Student: The target is tyrosine-protein phosphatase non-receptor type 7-like from Physella acuta, possibly one domain of it: MKMSAGDAIATEDETSKDRFSIFPDKKHNPVLQIDSEGDEDYINAVKVPSLNTQPEQFLTQLPMPTTVNDFWRLVTQYKVSLIVAFKSYENDKTLATYLPNQVNEPLQCGNLTVNEYSINIAPTWEEMKLIVQGQHSHKVTHLTYTKPDVEPKYLLPFVQRARALRTLGDAVVYTCSIATLCQPEKKCANFYLTLSLT

The starting binder is a nanobody, numbered sequentially along its chain: QVQLQESGGGLVQPGGSLRLSCAASGRLSSRHIDSWFRQAPGKEREFVAVANRARGVTFYADSVQGRFTVSRDDAKNTVYLQMNSLKPEDTAVYYCAIEDLVNDDIYIEYWGQGTQVTVSS

Predicted structure:
Amino acid sequence: MKMSAGDAIATEDETSKDRFSIFPDKKHNPVLQIDSEGDEDYINAVKVPSLNTQPEQFLTQLPMPTTVNDFWRLVTQYKVSLIVAFKSYENDKTLATYLPNQVNEPLQCGNLTVNEYSINIAPTWEEMKLIVQGQHSHKVTHLTYTKPDVEPKYLLPFVQRARALRTLGDAVVYTCSIATLCQPEKKCANFYLTLSLT
Amino acid sequence: QVQLQESGGGLVQPGGSLRLSCAASGRLSSRHIDSWFRQAPGKEREFVAVANRARGVTFYADSVQGRFTVSRDDAKNTVYLQMNSLKPEDTAVYYCAIEDLVNDDIYIEYWGQGTQVTVSS
């Protein structure tokens, strides 16, 4: 069932793996590999159709307390090297801590460990360098847009930084809160299209 | 502008030790982040170690923790990976990498050409 963004209702179920009553089309929904007892193969995400010469790109909801482990499983399964996010300014009980809070204090997500080894705070973004460790380990850059408003003078430098990081040829995840990018809820898809076209 | 050249690889018996060197063509500063990766035949490249000395951070992959140690000699512009208690599973091409933060905004990443380590009896 597909619902328009204008009909989306935030879930109140604390065990839900869907932030809103908007569900991915099964044809484009990545299936997570089950590696441990208790794992599930579902994440509310879509793989964006792309040319063979472009990195794989995924759009996914901002992680919830119930989906932080699934998020990092997506990242490791597809060897994602870049996560593009927008800082949330909402005080929302569904927000989850999915990044390490301090240097030398890893985030434990099931069998995965996420460690931060560097952070750089620029005028319109924060760039966090991470090592995700599990059965296999790889480097991930997490890039966050940090302005509360989306004006061209702030957004353009962020887009340019994201594009520069994408040229490494590895997979990219885009995650966003609807409140971060204004209405309607398709703003994350439009941001992806902007990065892809420019 | 930084060129990196690894050396010190070779054939070693299980339980042995090797020290890999990564010589940089330019001056290394305290803000440079040095790391080591390895790639076994037919496998994806995997993380081995990273050191951000400006922040006092060093991380090792779980598979090498306690056996490998990173160090650096700033006078020689050389990064080292000391590998002890080597196992056949450590057989791989080892790469060093340097991340430089240019103009406080942009990380630039430099990679060496790699050095082969083979652990076999």

How does it sit?

Tutor: Every structure and binding outcome here is computed rather than measured. The binder lies against the target's strands, with its Ile33, Val50, Val57 and Phe59 around target Tyr117. Binder Arg55, Glu99 and Glu109 form salt bridges. This design is our first reference. Edited residues are always the binder's, and the partners they touch are the target's.

Student: Take Val50 to Phe, Arg55 to Phe and Phe59 to Lys. Val50 and Phe59 touch Tyr117, and Arg55 pairs with Glu116.

Tutor: The mutant scores far below the reference, with no reliable pose. Losing the salt bridge or crowding Tyr117 could be responsible.

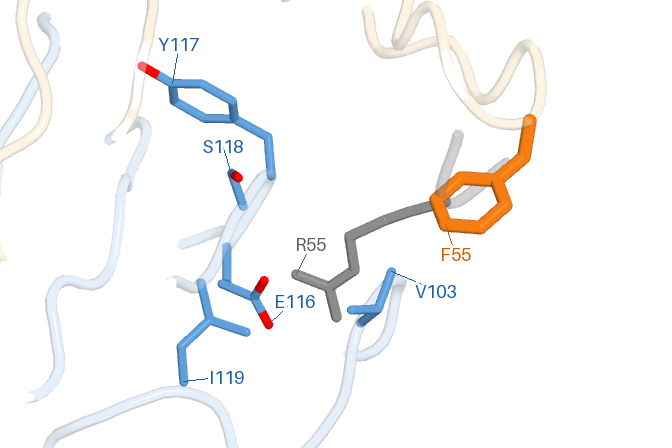
Arg55 to Phe overlaid on the reference pose near target Glu116, with the old side chain gray, the new orange and target residues blue. Here and below, any dashes link polar atoms that lie close in one sampled model; the text follows the consensus of the predictions, so the two can differ.

Student: What about Ile33 to Val, Val57 to Lys and Ile106 to Leu? The first two contact Tyr117, the third Arg161.

Tutor: It scores far below, and its placement is uncertain. Lysine may bring an unwelcome charge into the nonpolar cluster.

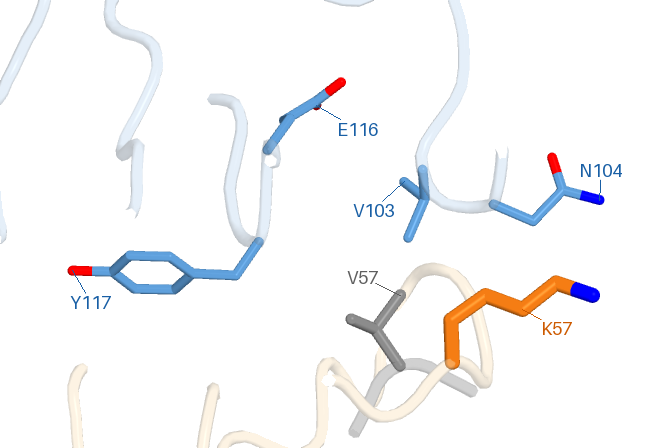
Val57 to Lys near target Val103 and Tyr117.

Student: And Phe59 to Gln, Tyr107 to His and Glu109 to Tyr? These currently engage Tyr117, Ser118 and Lys139, respectively.

Tutor: That falls far below the reference, without a convincing pose. Giving up nonpolar packing and a charge pair together may be too costly.

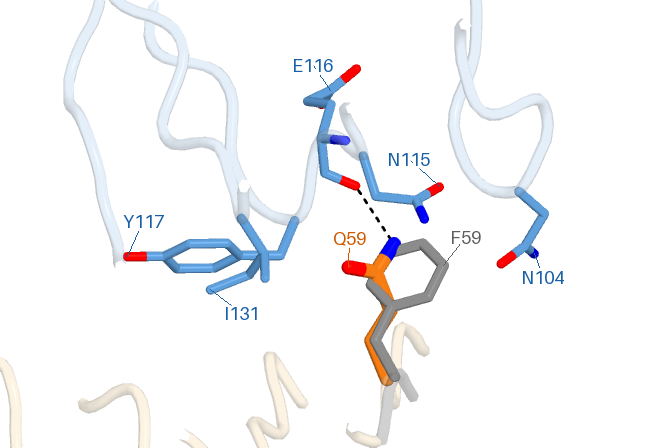
Phe59 to Gln near target Asn115 and Tyr117.

Student: Suppose Arg55 to His, Leu101 to Thr and Glu109 to Trp. Leu101 touches Asn120, and the others pair with Glu116 and Lys139.

Tutor: This scores far below, with no dependable pose. Histidine is mostly neutral and tryptophan uncharged, so both salt bridges probably disappear.

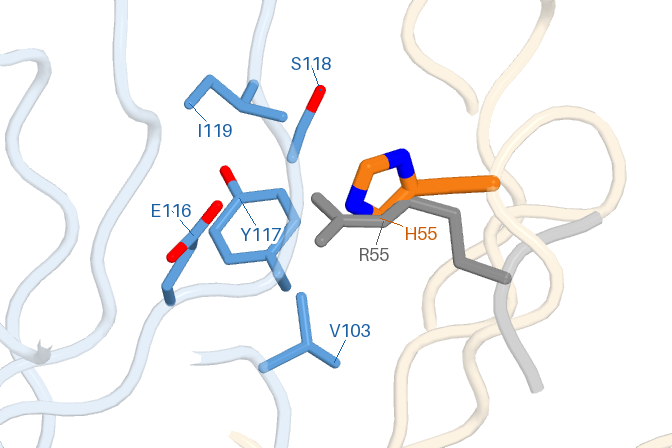
Arg55 to His near target Glu116, overlaid on the reference pose.

Student: How about Arg53 to Lys, Asp105 to Ile and Tyr107 to Phe? Arg53 has no steady partner, Asp105 touches Trp125, and Tyr107 hydrogen-bonds to Ser118 and touches Asn120, Glu127 and Lys129.

Tutor: It scores above the reference and replaces it. Lys53 stays free, Phe107 keeps only Lys129, and Ile105 retains Trp125 while adding a backbone hydrogen bond to Asn120. Binder Ser35 gains a hydrogen bond to Lys139, while binder Glu109 loses its bridge. A nonpolar side chain may suit Trp125, though no edit is isolated.

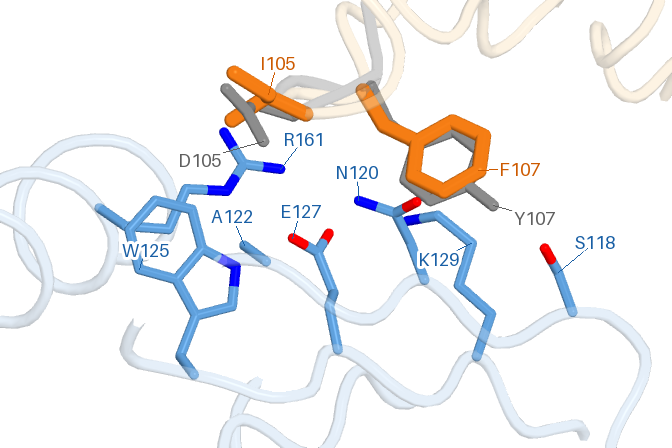
Tyr107 to Phe and Asp105 to Ile near target Trp125 and Lys129.

Student: Then Ser35 to Ala, Glu99 to Asp and Ile106 to Thr? Besides Ser35's bond, Glu99 links to Tyr117, Lys129 and Lys139, and Ile106 grazes Arg161.

Tutor: The mutant scores below the reference. Ala35 loses its bond, Asp99 keeps only Lys129, and Thr106 makes glancing contacts. The shorter acid probably cannot reach both lysines.

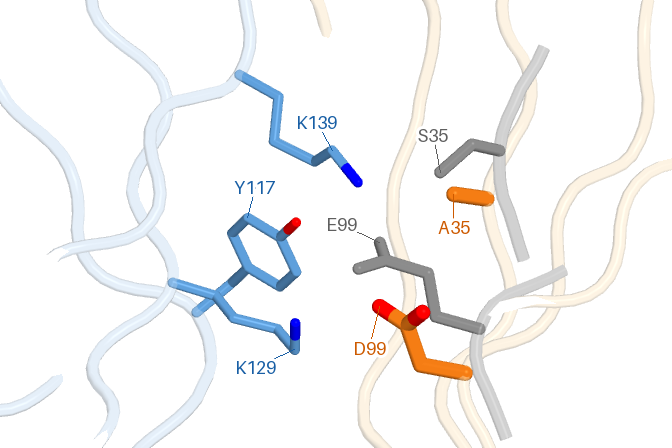
Glu99 to Asp and Ser35 to Ala near target Lys129 and Lys139.

Student: Consider Phe59 to Leu, Asp104 to Tyr and Phe107 to Tyr. Phe59 touches Asn115, Tyr117 and Ile131, Asp104's backbone bonds to Asn120, and Phe107 meets Lys129.

Tutor: It scores about level, so the reference stays. Leu59 keeps only Asn115 and Tyr104 has no steady partner, but Tyr107 adds Asn120 and binder Arg55 packs against Glu116 and Ile119. Gains may offset losses.

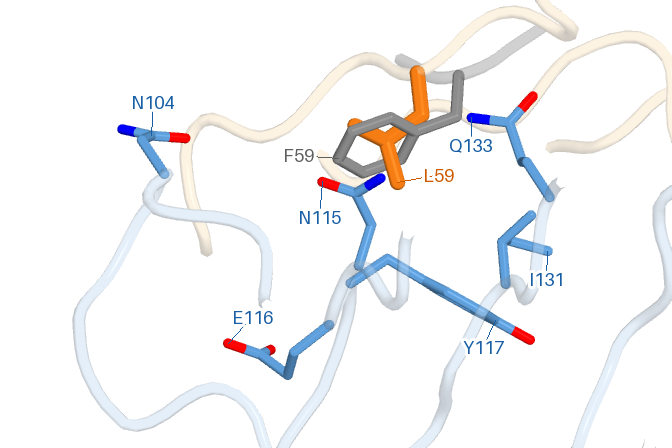
Phe59 to Leu near target Asn115, Tyr117 and Ile131.

Student: What of Ile33 to Met, Val50 to Ser and Glu99 to Trp, all at residues touching Tyr117?

Tutor: This scores far below. The binder shifts to another pose, with all three new residues against Pro152. Losing packing and the acid facing the lysines probably undermines the original site.

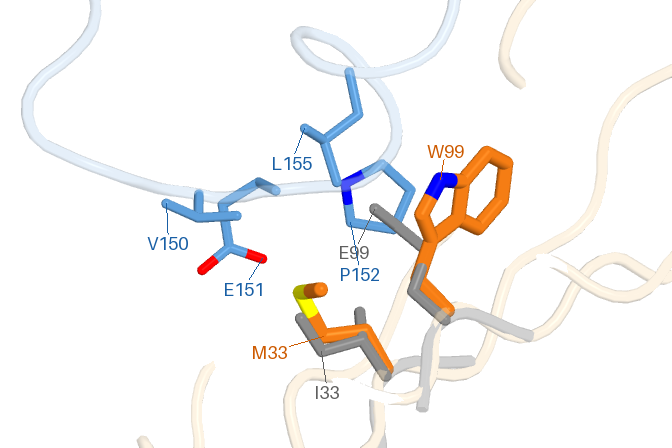
Glu99 to Trp and Ile33 to Met near target Pro152, with the old binder overlaid on the new pose.

Student: Now Ser35 to Trp, Phe59 to Ile and Phe107 to Asn? Their partners are Lys139, the Tyr117 patch and Lys129, respectively.

Tutor: Scoring above the reference, this mutant takes over. Trp35 packs against Tyr117 and Lys139, Ile59 keeps phenylalanine's partners, and Asn107 only brushes Lys129. Binder Gly56 gains a backbone hydrogen bond to Asn104. The broad tryptophan ring may fill space that serine leaves open, though the edits share the credit.

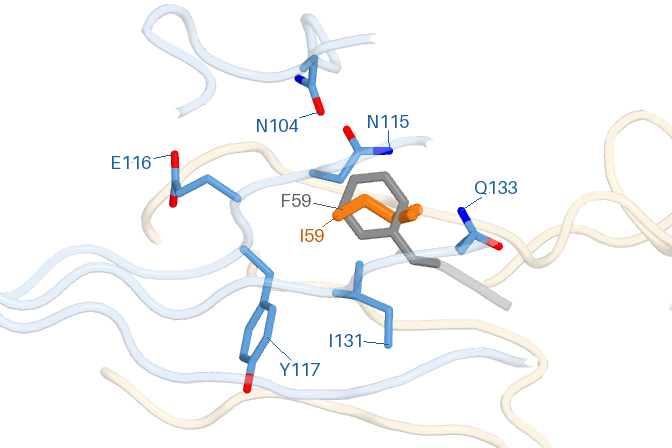
Phe59 to Ile near target Tyr117 and Ile131.

Student: And Trp35 to Ser, Ile59 to Phe and Leu101 to Gly? That reverses two of those edits, while Leu101 now lacks a steady partner.

Tutor: It scores below the reference. Ser35 bonds to Lys139 but misses Tyr117, Phe59 trades Ile131 for Glu116, and Gly101 grazes Asn120. This supports Trp35 with Ile59, although glycine's flexibility could also matter.

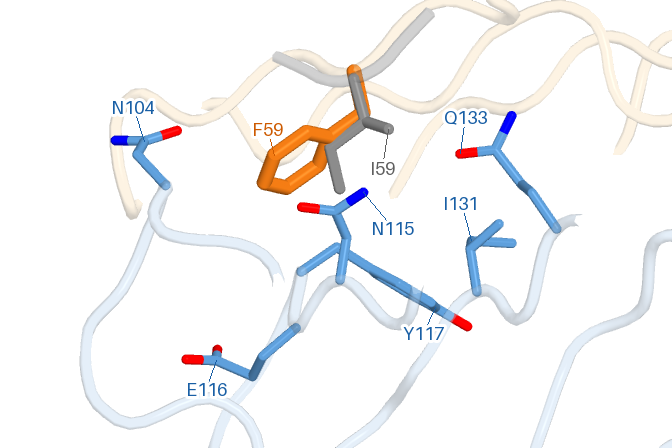
Ile59 to Phe near target Glu116, Tyr117 and Ile131.

Student: Take Asn52 to His, Val57 to Leu and Ile59 to Tyr. Asn52 hydrogen-bonds to Tyr117's backbone, and the others pack against that residue.

Tutor: The score is far below, with no settled pose. All three are bulkier, so crowding is plausible.

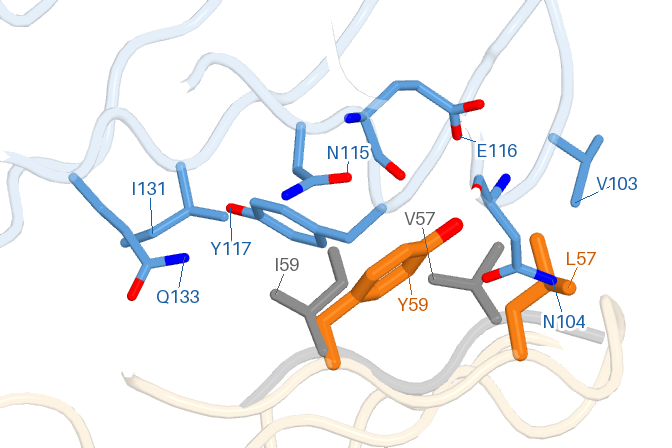
Ile59 to Tyr and Val57 to Leu near target Tyr117, overlaid on the reference pose.

Student: What about Thr58 to Leu, Ile105 to Pro and Asn107 to Ser? Thr58 grazes Asn104, Ile105's backbone now bonds to Arg161, and Asn107 brushes Lys129.

Tutor: It roughly ties with the reference, which stays. Leu58's backbone bonds to Asn104, Pro105 packs against Arg161 and Ala164, and Ser107 has no steady partner. New salt bridges may balance lost packing on Tyr117 and Ile131.

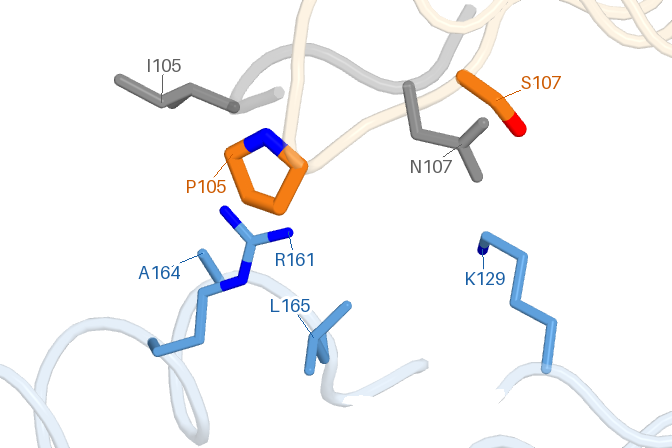
Ile105 to Pro and Asn107 to Ser near target Lys129 and Arg161.

Student: Suppose Glu99 to Ser, Leu101 to Trp and Asn107 to Ser. Glu99 pairs with Lys129, while the others contribute little contact.

Tutor: That scores far below, yielding no trustworthy pose. Ser107 is tolerated in the previous mutant, so suspicion falls on the missing acid or tryptophan's bulk.

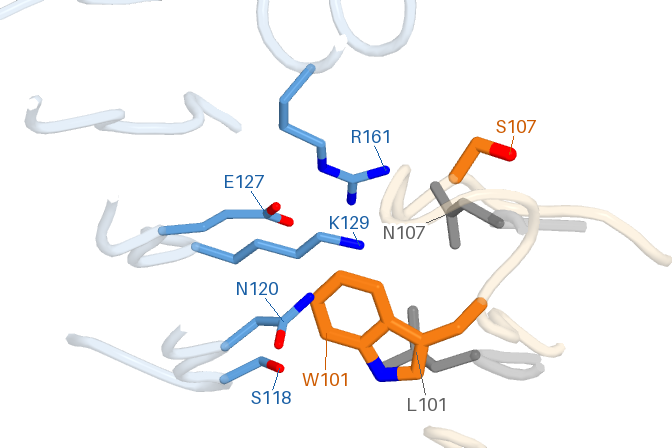
Leu101 to Trp and Asn107 to Ser near target Asn120 and Lys129, overlaid on the reference pose.

Student: Then Val57 to Ile, Ile59 to Lys and Leu101 to Gly? The first two touch Tyr117, and Leu101 is free.

Tutor: It lands far below the reference, its pose unresolved. An earlier Gly101 mutant keeps its pose, so charge at 59 or bulk at 57 seems likelier to blame.

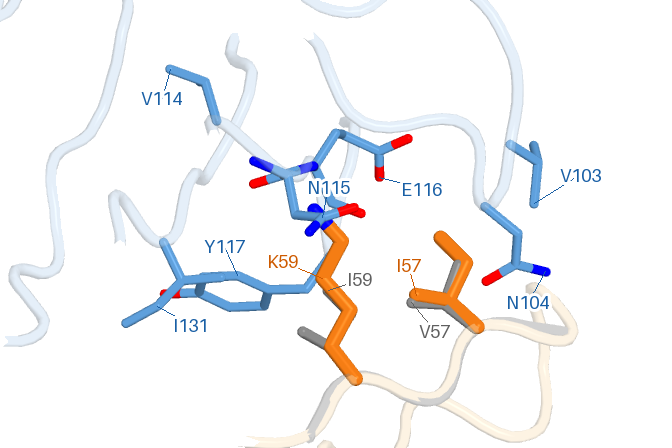
Ile59 to Lys and Val57 to Ile near target Tyr117, overlaid on the reference pose.

Student: And Asn52 to Met, Asp104 to Phe and Ile105 to Phe? These hydrogen-bond with Tyr117, Asn120 and Arg161, respectively.

Tutor: The mutant scores far below, with no clear placement. Methionine cannot replace asparagine's side-chain bond, and the rings may disturb CDR3.

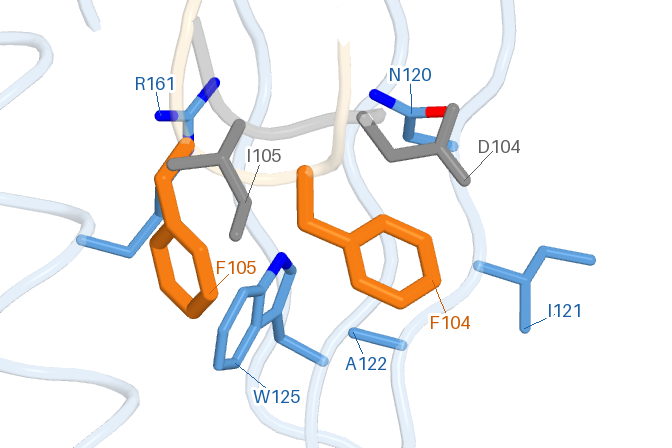
Asp104 to Phe and Ile105 to Phe near target Asn120 and Arg161.

Student: Which design is best overall?

Tutor: The one carrying Trp35, Lys53, Ile59, Ile105 and Asn107 scores far above the start, with a confidently predicted interface: QVQLQESGGGLVQPGGSLRLSCAASGRLSSRHIDWWFRQAPGKEREFVAVANKARGVTIYADSVQGRFTVSRDDAKNTVYLQMNSLKPEDTAVYYCAIEDLVNDIINIEYWGQGTQVTVSS

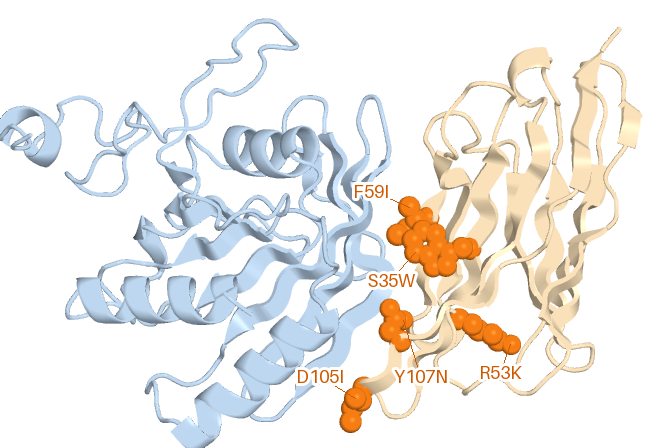
The final complex, with target pale blue, binder pale orange and side chains differing from the start as orange spheres.

Student: What does this target want from a binder?

Tutor: The predictions favor nonpolar packing around target Tyr117, using binder Ile33, Trp35, Val50, Val57 and Ile59, with Asn52 bonding to the target backbone and Phe47 covering target Ile131. They also favor complementary charges: binder Arg55 facing Glu116, Glu99 facing Lys129, and Glu109 facing Lys139. Binder positions 105 and 107 accept more variety. Although combined edits blur the blame, the predictions argue against lysine at 57 or 59, extra bulk at 50, 52 or 57, and shortening or neutralizing Glu99.